Engineer: The target is Secreted protein, possibly just one domain of it: MRKLLKGLLFAFVSQGALAASNATYLSCPGVDKRADDLVVVLDQQAGTASLQSGKSGEGLNFVSPASFGPKEVMWRYQSDRYPRKFSVDRVSLVLKVETTSTMTDKVYVESSTCTIVKPPSGAKF

The starting minibinder is: SIVSENYKVEIDGNAADILDKDGSPVAGLKFVLRDDGVYLVAHSAEGEKEVKVDASSLENITWAFKSDDILLATVNGRPVEVIIHEHDVDLKVV

Predicted structure:
């Protein structure tokens, strides 16, 4: 029985070394009340934004290249049906989501002030 | 625009956008004319749906709530029920 394993070693813990993660984790519940569990992961070294919600489909569950500018981080969800443009202000932590209707060409803007949260515990490397 | 207790619809001729009470888009709708007739097409974050309508032109388009969660869309008097859910719609020719 090899239960010891890798997971055990990590029990140390978030091995602080790994708390040196370059990614910023944001909880963003207010942009869509139907997806109030939204987490945004901004990884500047990888140049990506990663989004997760158990209460939404592909539009809030994806990984995208992101532009890390001096004032904001920006990325897109590319879709023929429901295209979206995202930005996070680096100071205010406001996430802005612009959805363009493919039917009317109107743009709908939603925003939420996010909070920085801890990465998931039990980091694996 | 038209409203119910649960949704707002922004109308633009033969197209419309459904928003929830907080202004978040639920789905977009459009009557389109194709070679074989008229369709009502719906786009949402969950996918796309469409139904064929027994009509041959994009005339006399109306939009009205039948109930708080059902939008009645018509073209030339031919109704389609748009049943609104949190993240998409269902389309039913009546």

Analyst: However plausible, the structures and binding effects discussed here are computed predictions, not measurements.

Engineer: What does E86W do, in a binder loop?

Analyst: It ranks higher and becomes the template. Like the glutamate, tryptophan rests against target Arg34 and hydrogen-bonds to it through the binder's backbone, but it also reaches target Lys55. The broad ring probably covers more of these long side chains.

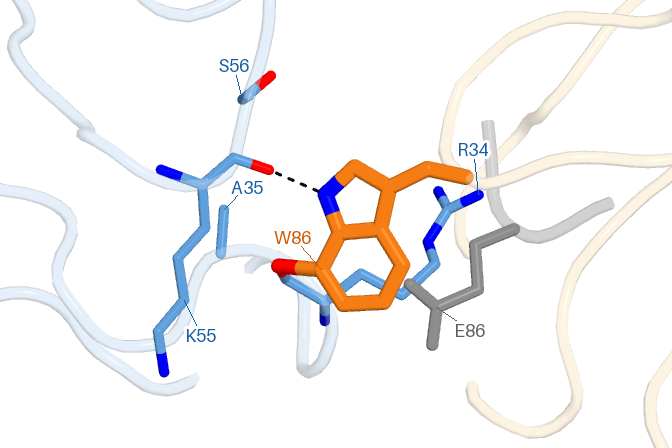
E86W, with the old side chain gray, the new one orange, and target Arg34 and Lys55 blue. Here and below, any dashes link polar atoms that lie close in one sampled model; the text goes by what most predictions agree on, which may be fewer bonds.

Engineer: And P25R, in another loop?

Analyst: That ranks far lower. Pro25 sits against target Tyr82, Thr99 and Tyr108, whereas the arginine candidate cannot be placed reliably. A flexible, charged side chain may suit this partly aromatic patch poorly.

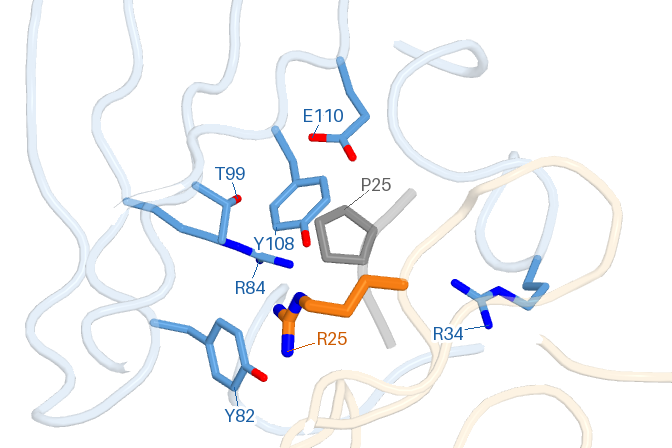
P25R beside target Tyr82, Thr99 and Tyr108.

Engineer: What about reversing a loop charge with D20K?

Analyst: A large predicted loss, with no dependable binding mode. Asp20 lies near the like charge of target Asp32, but target Arg34 is also close and might repel a lysine.

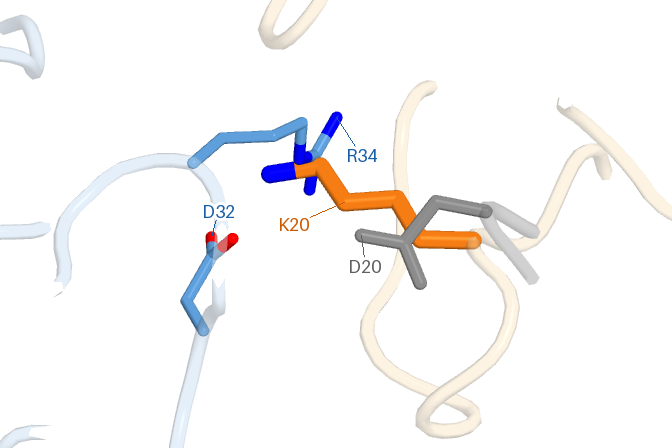
D20K laid onto the template's pose, near target Asp32 and Arg34.

Engineer: How does the loop change E46Y fare?

Analyst: It is far inferior by the score. Glu46 only grazes target Gly57 and Glu58, so its contacts do not explain why tyrosine leaves the docking uncertain.

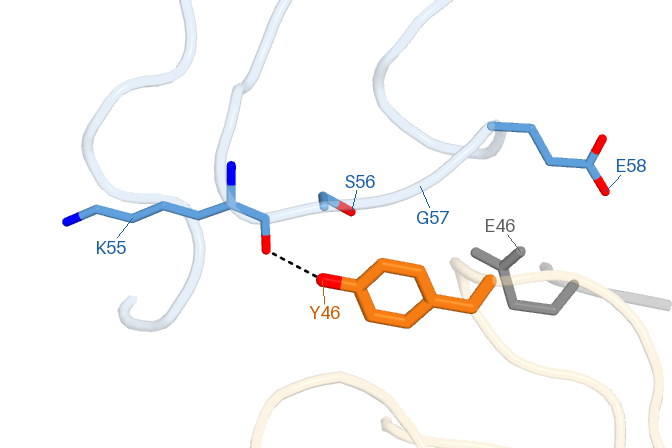
E46Y near target Gly57 and Glu58.

Engineer: Suppose we combine S24R/G28L/W86Y?

Analyst: That is expected to be a much weaker binder, and it docks differently. Binder Ser24 hydrogen-bonds to target Glu110 and the Val31 backbone; Arg24 instead meets target Pro65 and Ala66. The binder's Leu28 hardly reaches the target, and its Tyr86 has no lasting contact. No single change can be blamed.

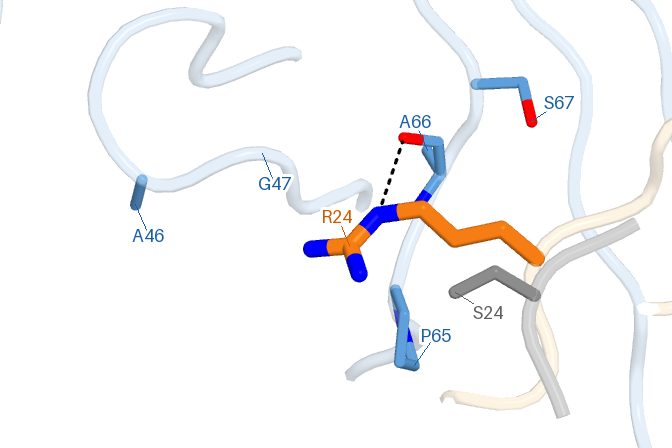
S24R near target Pro65 and Ala66, with the old binder laid onto the new pose.

Engineer: What happens with D17Y, on the second strand?

Analyst: It is predicted to destabilize the complex severely, leaving no trustworthy placement. Asp17 hydrogen-bonds to target Ser101, Thr104 and Tyr108. A compact carboxylate suits that cluster of hydroxyls, and a bulky ring probably cannot replace it.

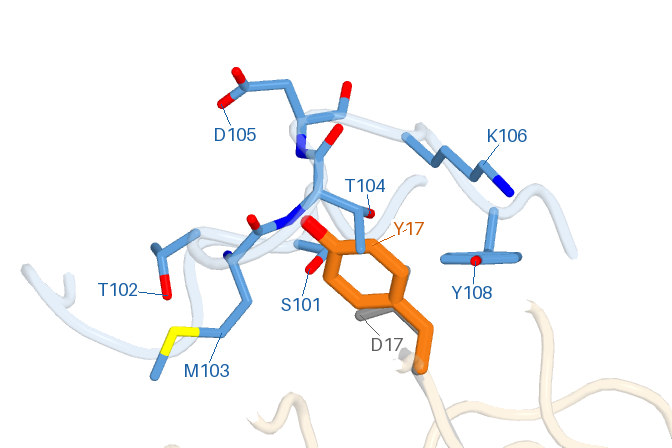
D17Y laid onto the template's pose, among target Ser101, Thr104 and Tyr108.

Engineer: And G23P/H43I/E48M together?

Analyst: This candidate ranks far lower, its pose unresolved. In the template, His43 lies against target Arg81 and Met103 and hydrogen-bonds to Thr102, while binder Glu48 forms a salt bridge with Arg81. Nonpolar replacements cannot supply those polar bonds, and proline might distort the loop at noncontacting Gly23, but the effects are inseparable.

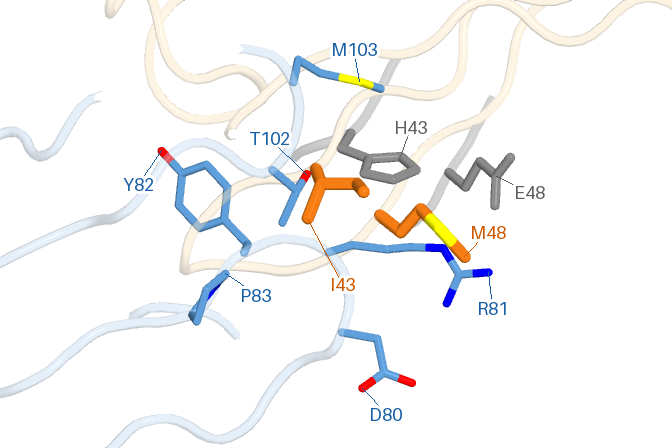
H43I/E48M laid onto the template's pose, near target Arg81, Thr102 and Met103.

Engineer: What about H43E alone, on the fourth strand?

Analyst: The predicted loss is large. Glutamate gains a salt bridge to target Arg81 and a hydrogen bond to Ser79, but gives up Thr102 and Met103. Histidine's reach across this patch seems worth more than the charge pair.

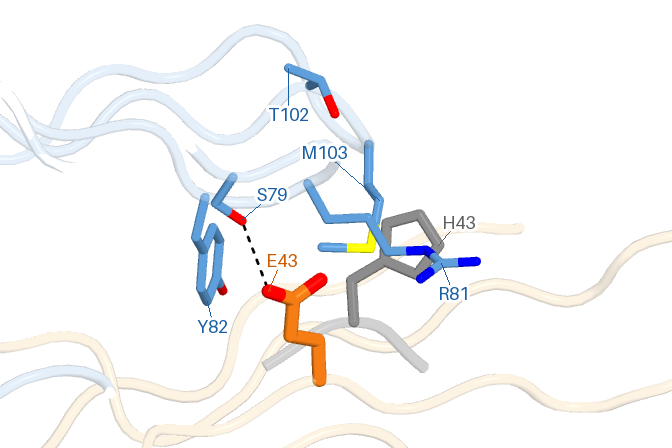
H43E with target Ser79, Arg81, Thr102 and Met103.

Engineer: How does D12N, on the first strand, compare?

Analyst: It ranks lower. Asparagine still touches target Thr104 and adds a hydrogen bond to its backbone. However, binder Ala15 loses target Met103 and binder Pro25 loses target Tyr108, which may outweigh that bond.

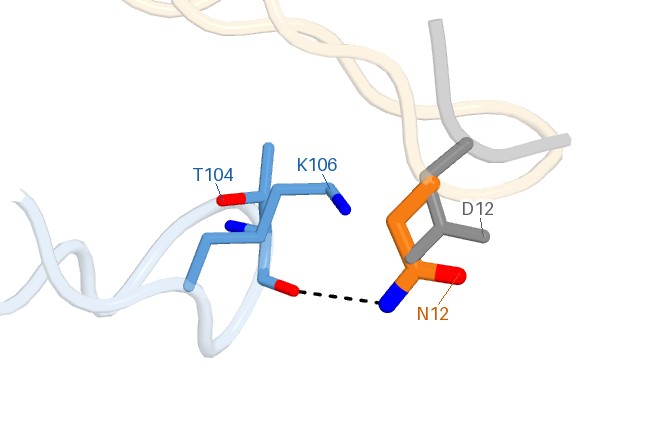
D12N beside target Thr104 and Lys106.

Engineer: And the same swap in a loop, D22N?

Analyst: It is expected to bind much more weakly. Asp22 forms a salt bridge with target Lys33, while neutral asparagine merely brushes that target loop, suggesting the charge matters.

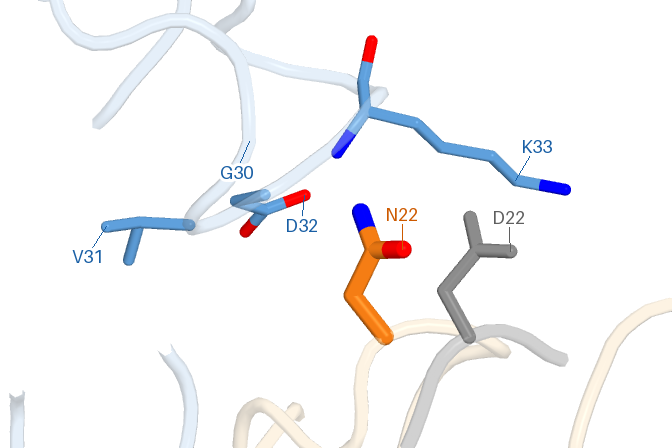
D22N near target Asp32 and Lys33.

Engineer: What does the loop change H87Y bring?

Analyst: A predicted gain, so it joins E86W in the template. Histidine contacts target Ser56. Tyrosine lies against target Asp32, Arg34 and Ser56, hydrogen-bonding to Asp32 and the Ala35 backbone. Its longer, hydroxyl-tipped side chain appears to bridge these target loops.

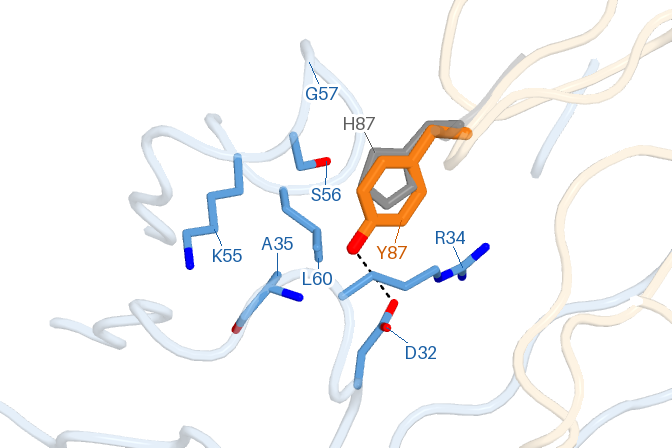
H87Y among target Asp32, Arg34, Ala35 and Ser56.

Engineer: How about A16Q, on the second strand?

Analyst: It is far inferior by the score and has no credible docking. Ala16 only skims target Thr104, so the contacts offer no clear explanation.

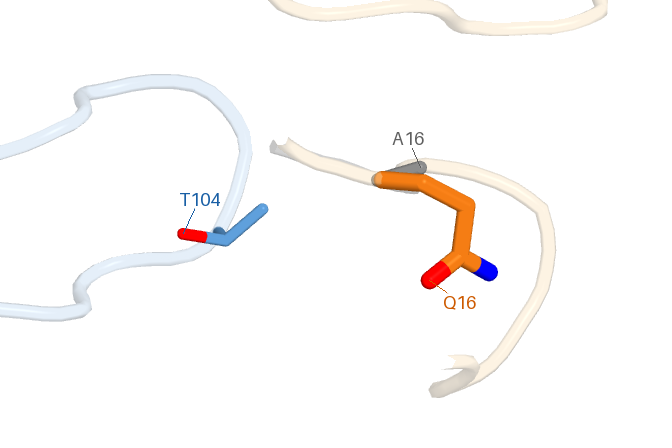
A16Q beside target Thr104.

Engineer: What comes of A15N/D22E/V26F?

Analyst: It ranks far lower, and the binder shifts. Asn15 keeps alanine's contact with target Met103 and adds a hydrogen bond to its backbone. Glu22 touches target Lys33 without the former salt bridge, and Phe26, like valine, only grazes target Tyr82. Lost binder contacts with target Arg34 may contribute, but no change is isolated.

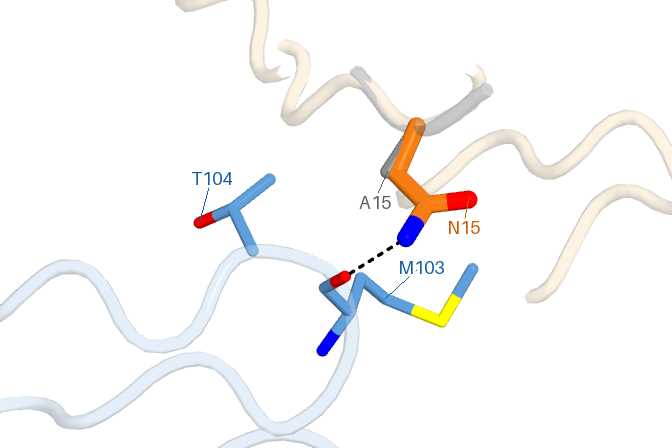
A15N beside target Met103 and Thr104.

Engineer: And K30Y, on the third strand?

Analyst: It is predicted to destabilize the complex greatly. Tyrosine retains lysine's contact with target Met103 and adds a hydrogen bond to target Arg81. Yet binder Val41 loses Met103, and the backbone of binder Pro25 releases target Tyr82, so the ring may displace its neighbours.

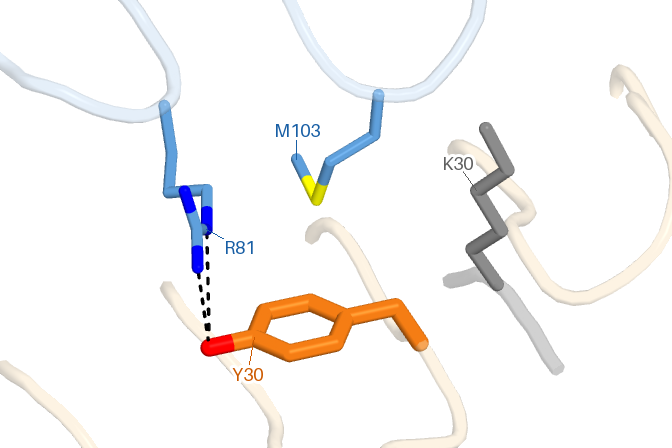
K30Y with target Arg81 and Met103.

Engineer: Back in the loop, what does Y87R do?

Analyst: It brings a large predicted loss. Arginine forms a salt bridge with target Asp32, but drops tyrosine's bond to the Ala35 backbone and puts positive charge beside target Arg34. That repulsion plausibly adds to the cost.

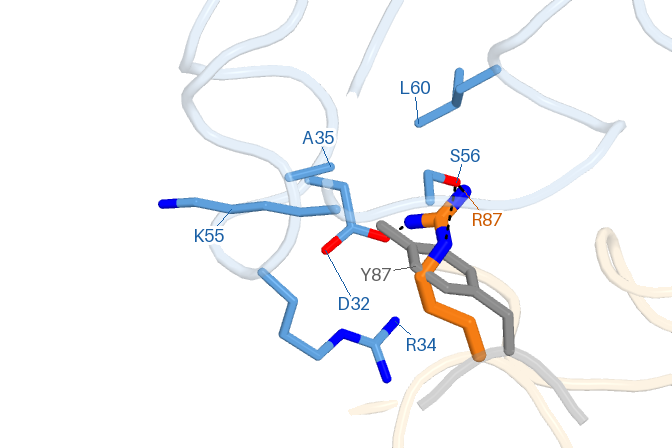
Y87R among target Asp32, Arg34, Ala35 and Ser56.

Engineer: And the opposite charge, Y87D?

Analyst: That is expected to be a weaker binder. Aspartate trades tyrosine's contacts for a hydrogen bond to the backbone of target Gly57. It is probably too short to bridge the loops.

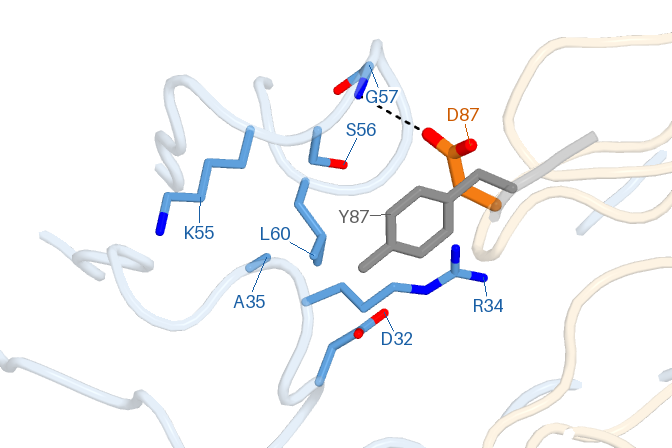
Y87D near target Asp32, Arg34 and Gly57.

Engineer: Where does P25I land?

Analyst: It ranks lower. Isoleucine touches target Tyr82 and Tyr108, but the binder shifts, losing proline's contact with target Thr99 and its backbone hydrogen bonds to Arg34 and Tyr82. Branching next to the backbone may fit awkwardly here.

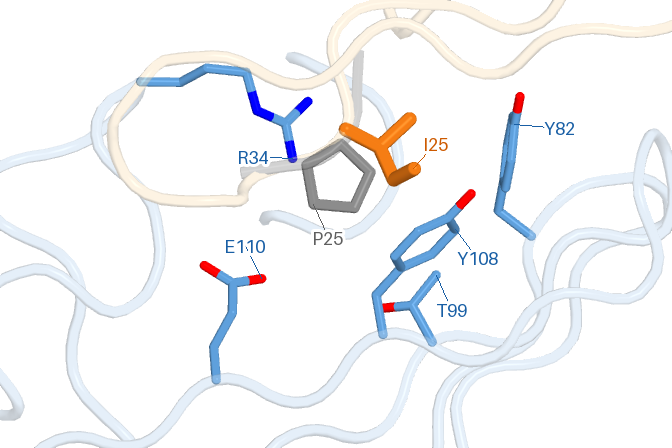
P25I with target Arg34, Tyr82, Thr99 and Tyr108.

Engineer: What about E5K/P25L/W86A?

Analyst: The combination is predicted to stabilize the complex and becomes the template. Leu25 keeps proline's backbone bonds and extends its packing from target Thr99 and Tyr108 to Tyr82 and Ser101. Ala86 retains the backbone bond to target Arg34, while binder position 5 has no persistent contact either way. Binder Ala45 also gains a backbone bond with target Glu58, and binder Tyr87 reaches target Leu60. Leucine's fit may help, but credit belongs to the set.

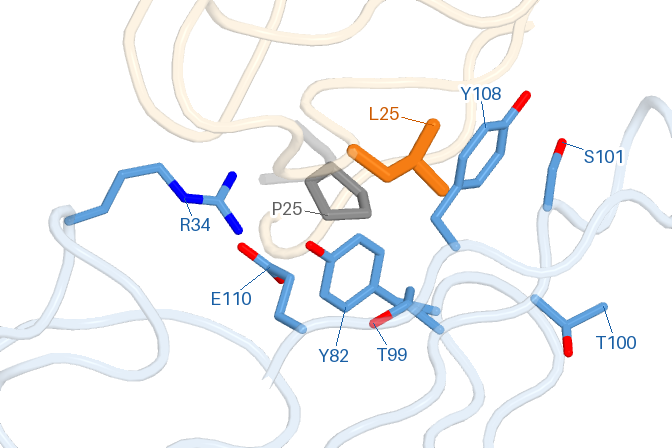
P25L among target Tyr82, Thr99, Ser101 and Tyr108.

Engineer: And L25Y from there?

Analyst: It ranks about the same, so leucine stays. Tyrosine covers the same target residues, though its backbone bond to target Tyr82 is gone. The patch apparently accepts a ring without rewarding it.

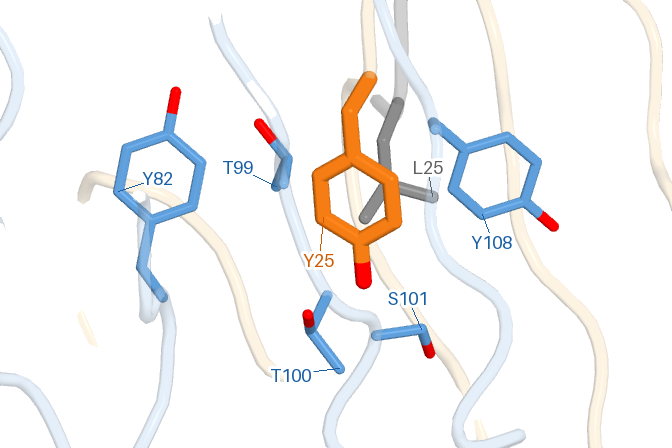
L25Y among target Tyr82, Thr99, Ser101 and Tyr108.

Engineer: Which candidate is best overall?

Analyst: The one carrying E5K/P25L/E86A/H87Y, which ranks far higher than the start: SIVSKNYKVEIDGNAADILDKDGSLVAGLKFVLRDDGVYLVAHSAEGEKEVKVDASSLENITWAFKSDDILLATVNGRPVEVIIHAYDVDLKVV

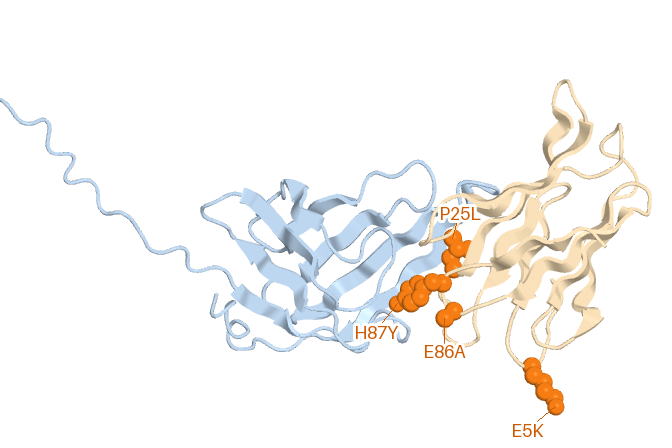
The final complex, with the target pale blue, the binder pale orange and the changed side chains as orange spheres.

Engineer: So what does this target want from a binder?

Analyst: On the binder's strands, the predictions favor Asp17 for the hydroxyls of target Ser101, Thr104 and Tyr108, and His43 across target Arg81, Thr102 and Met103. In its loops, they favor Tyr87 against the target's Arg34 loop, and leucine or tyrosine at position 25 against target Tyr82, Thr99 and Tyr108. Binder position 86 keeps its backbone bond to target Arg34 with either tryptophan or alanine.

They also favor keeping the binder's Asp12, Ala16, Asp20, Asp22, Lys30 and Glu46, and avoiding arginine or isoleucine at 25, either charge at 87, and a bulky ring at 17. An added hydrogen bond or salt bridge often accompanies a predicted loss when existing packing and backbone bonds give way.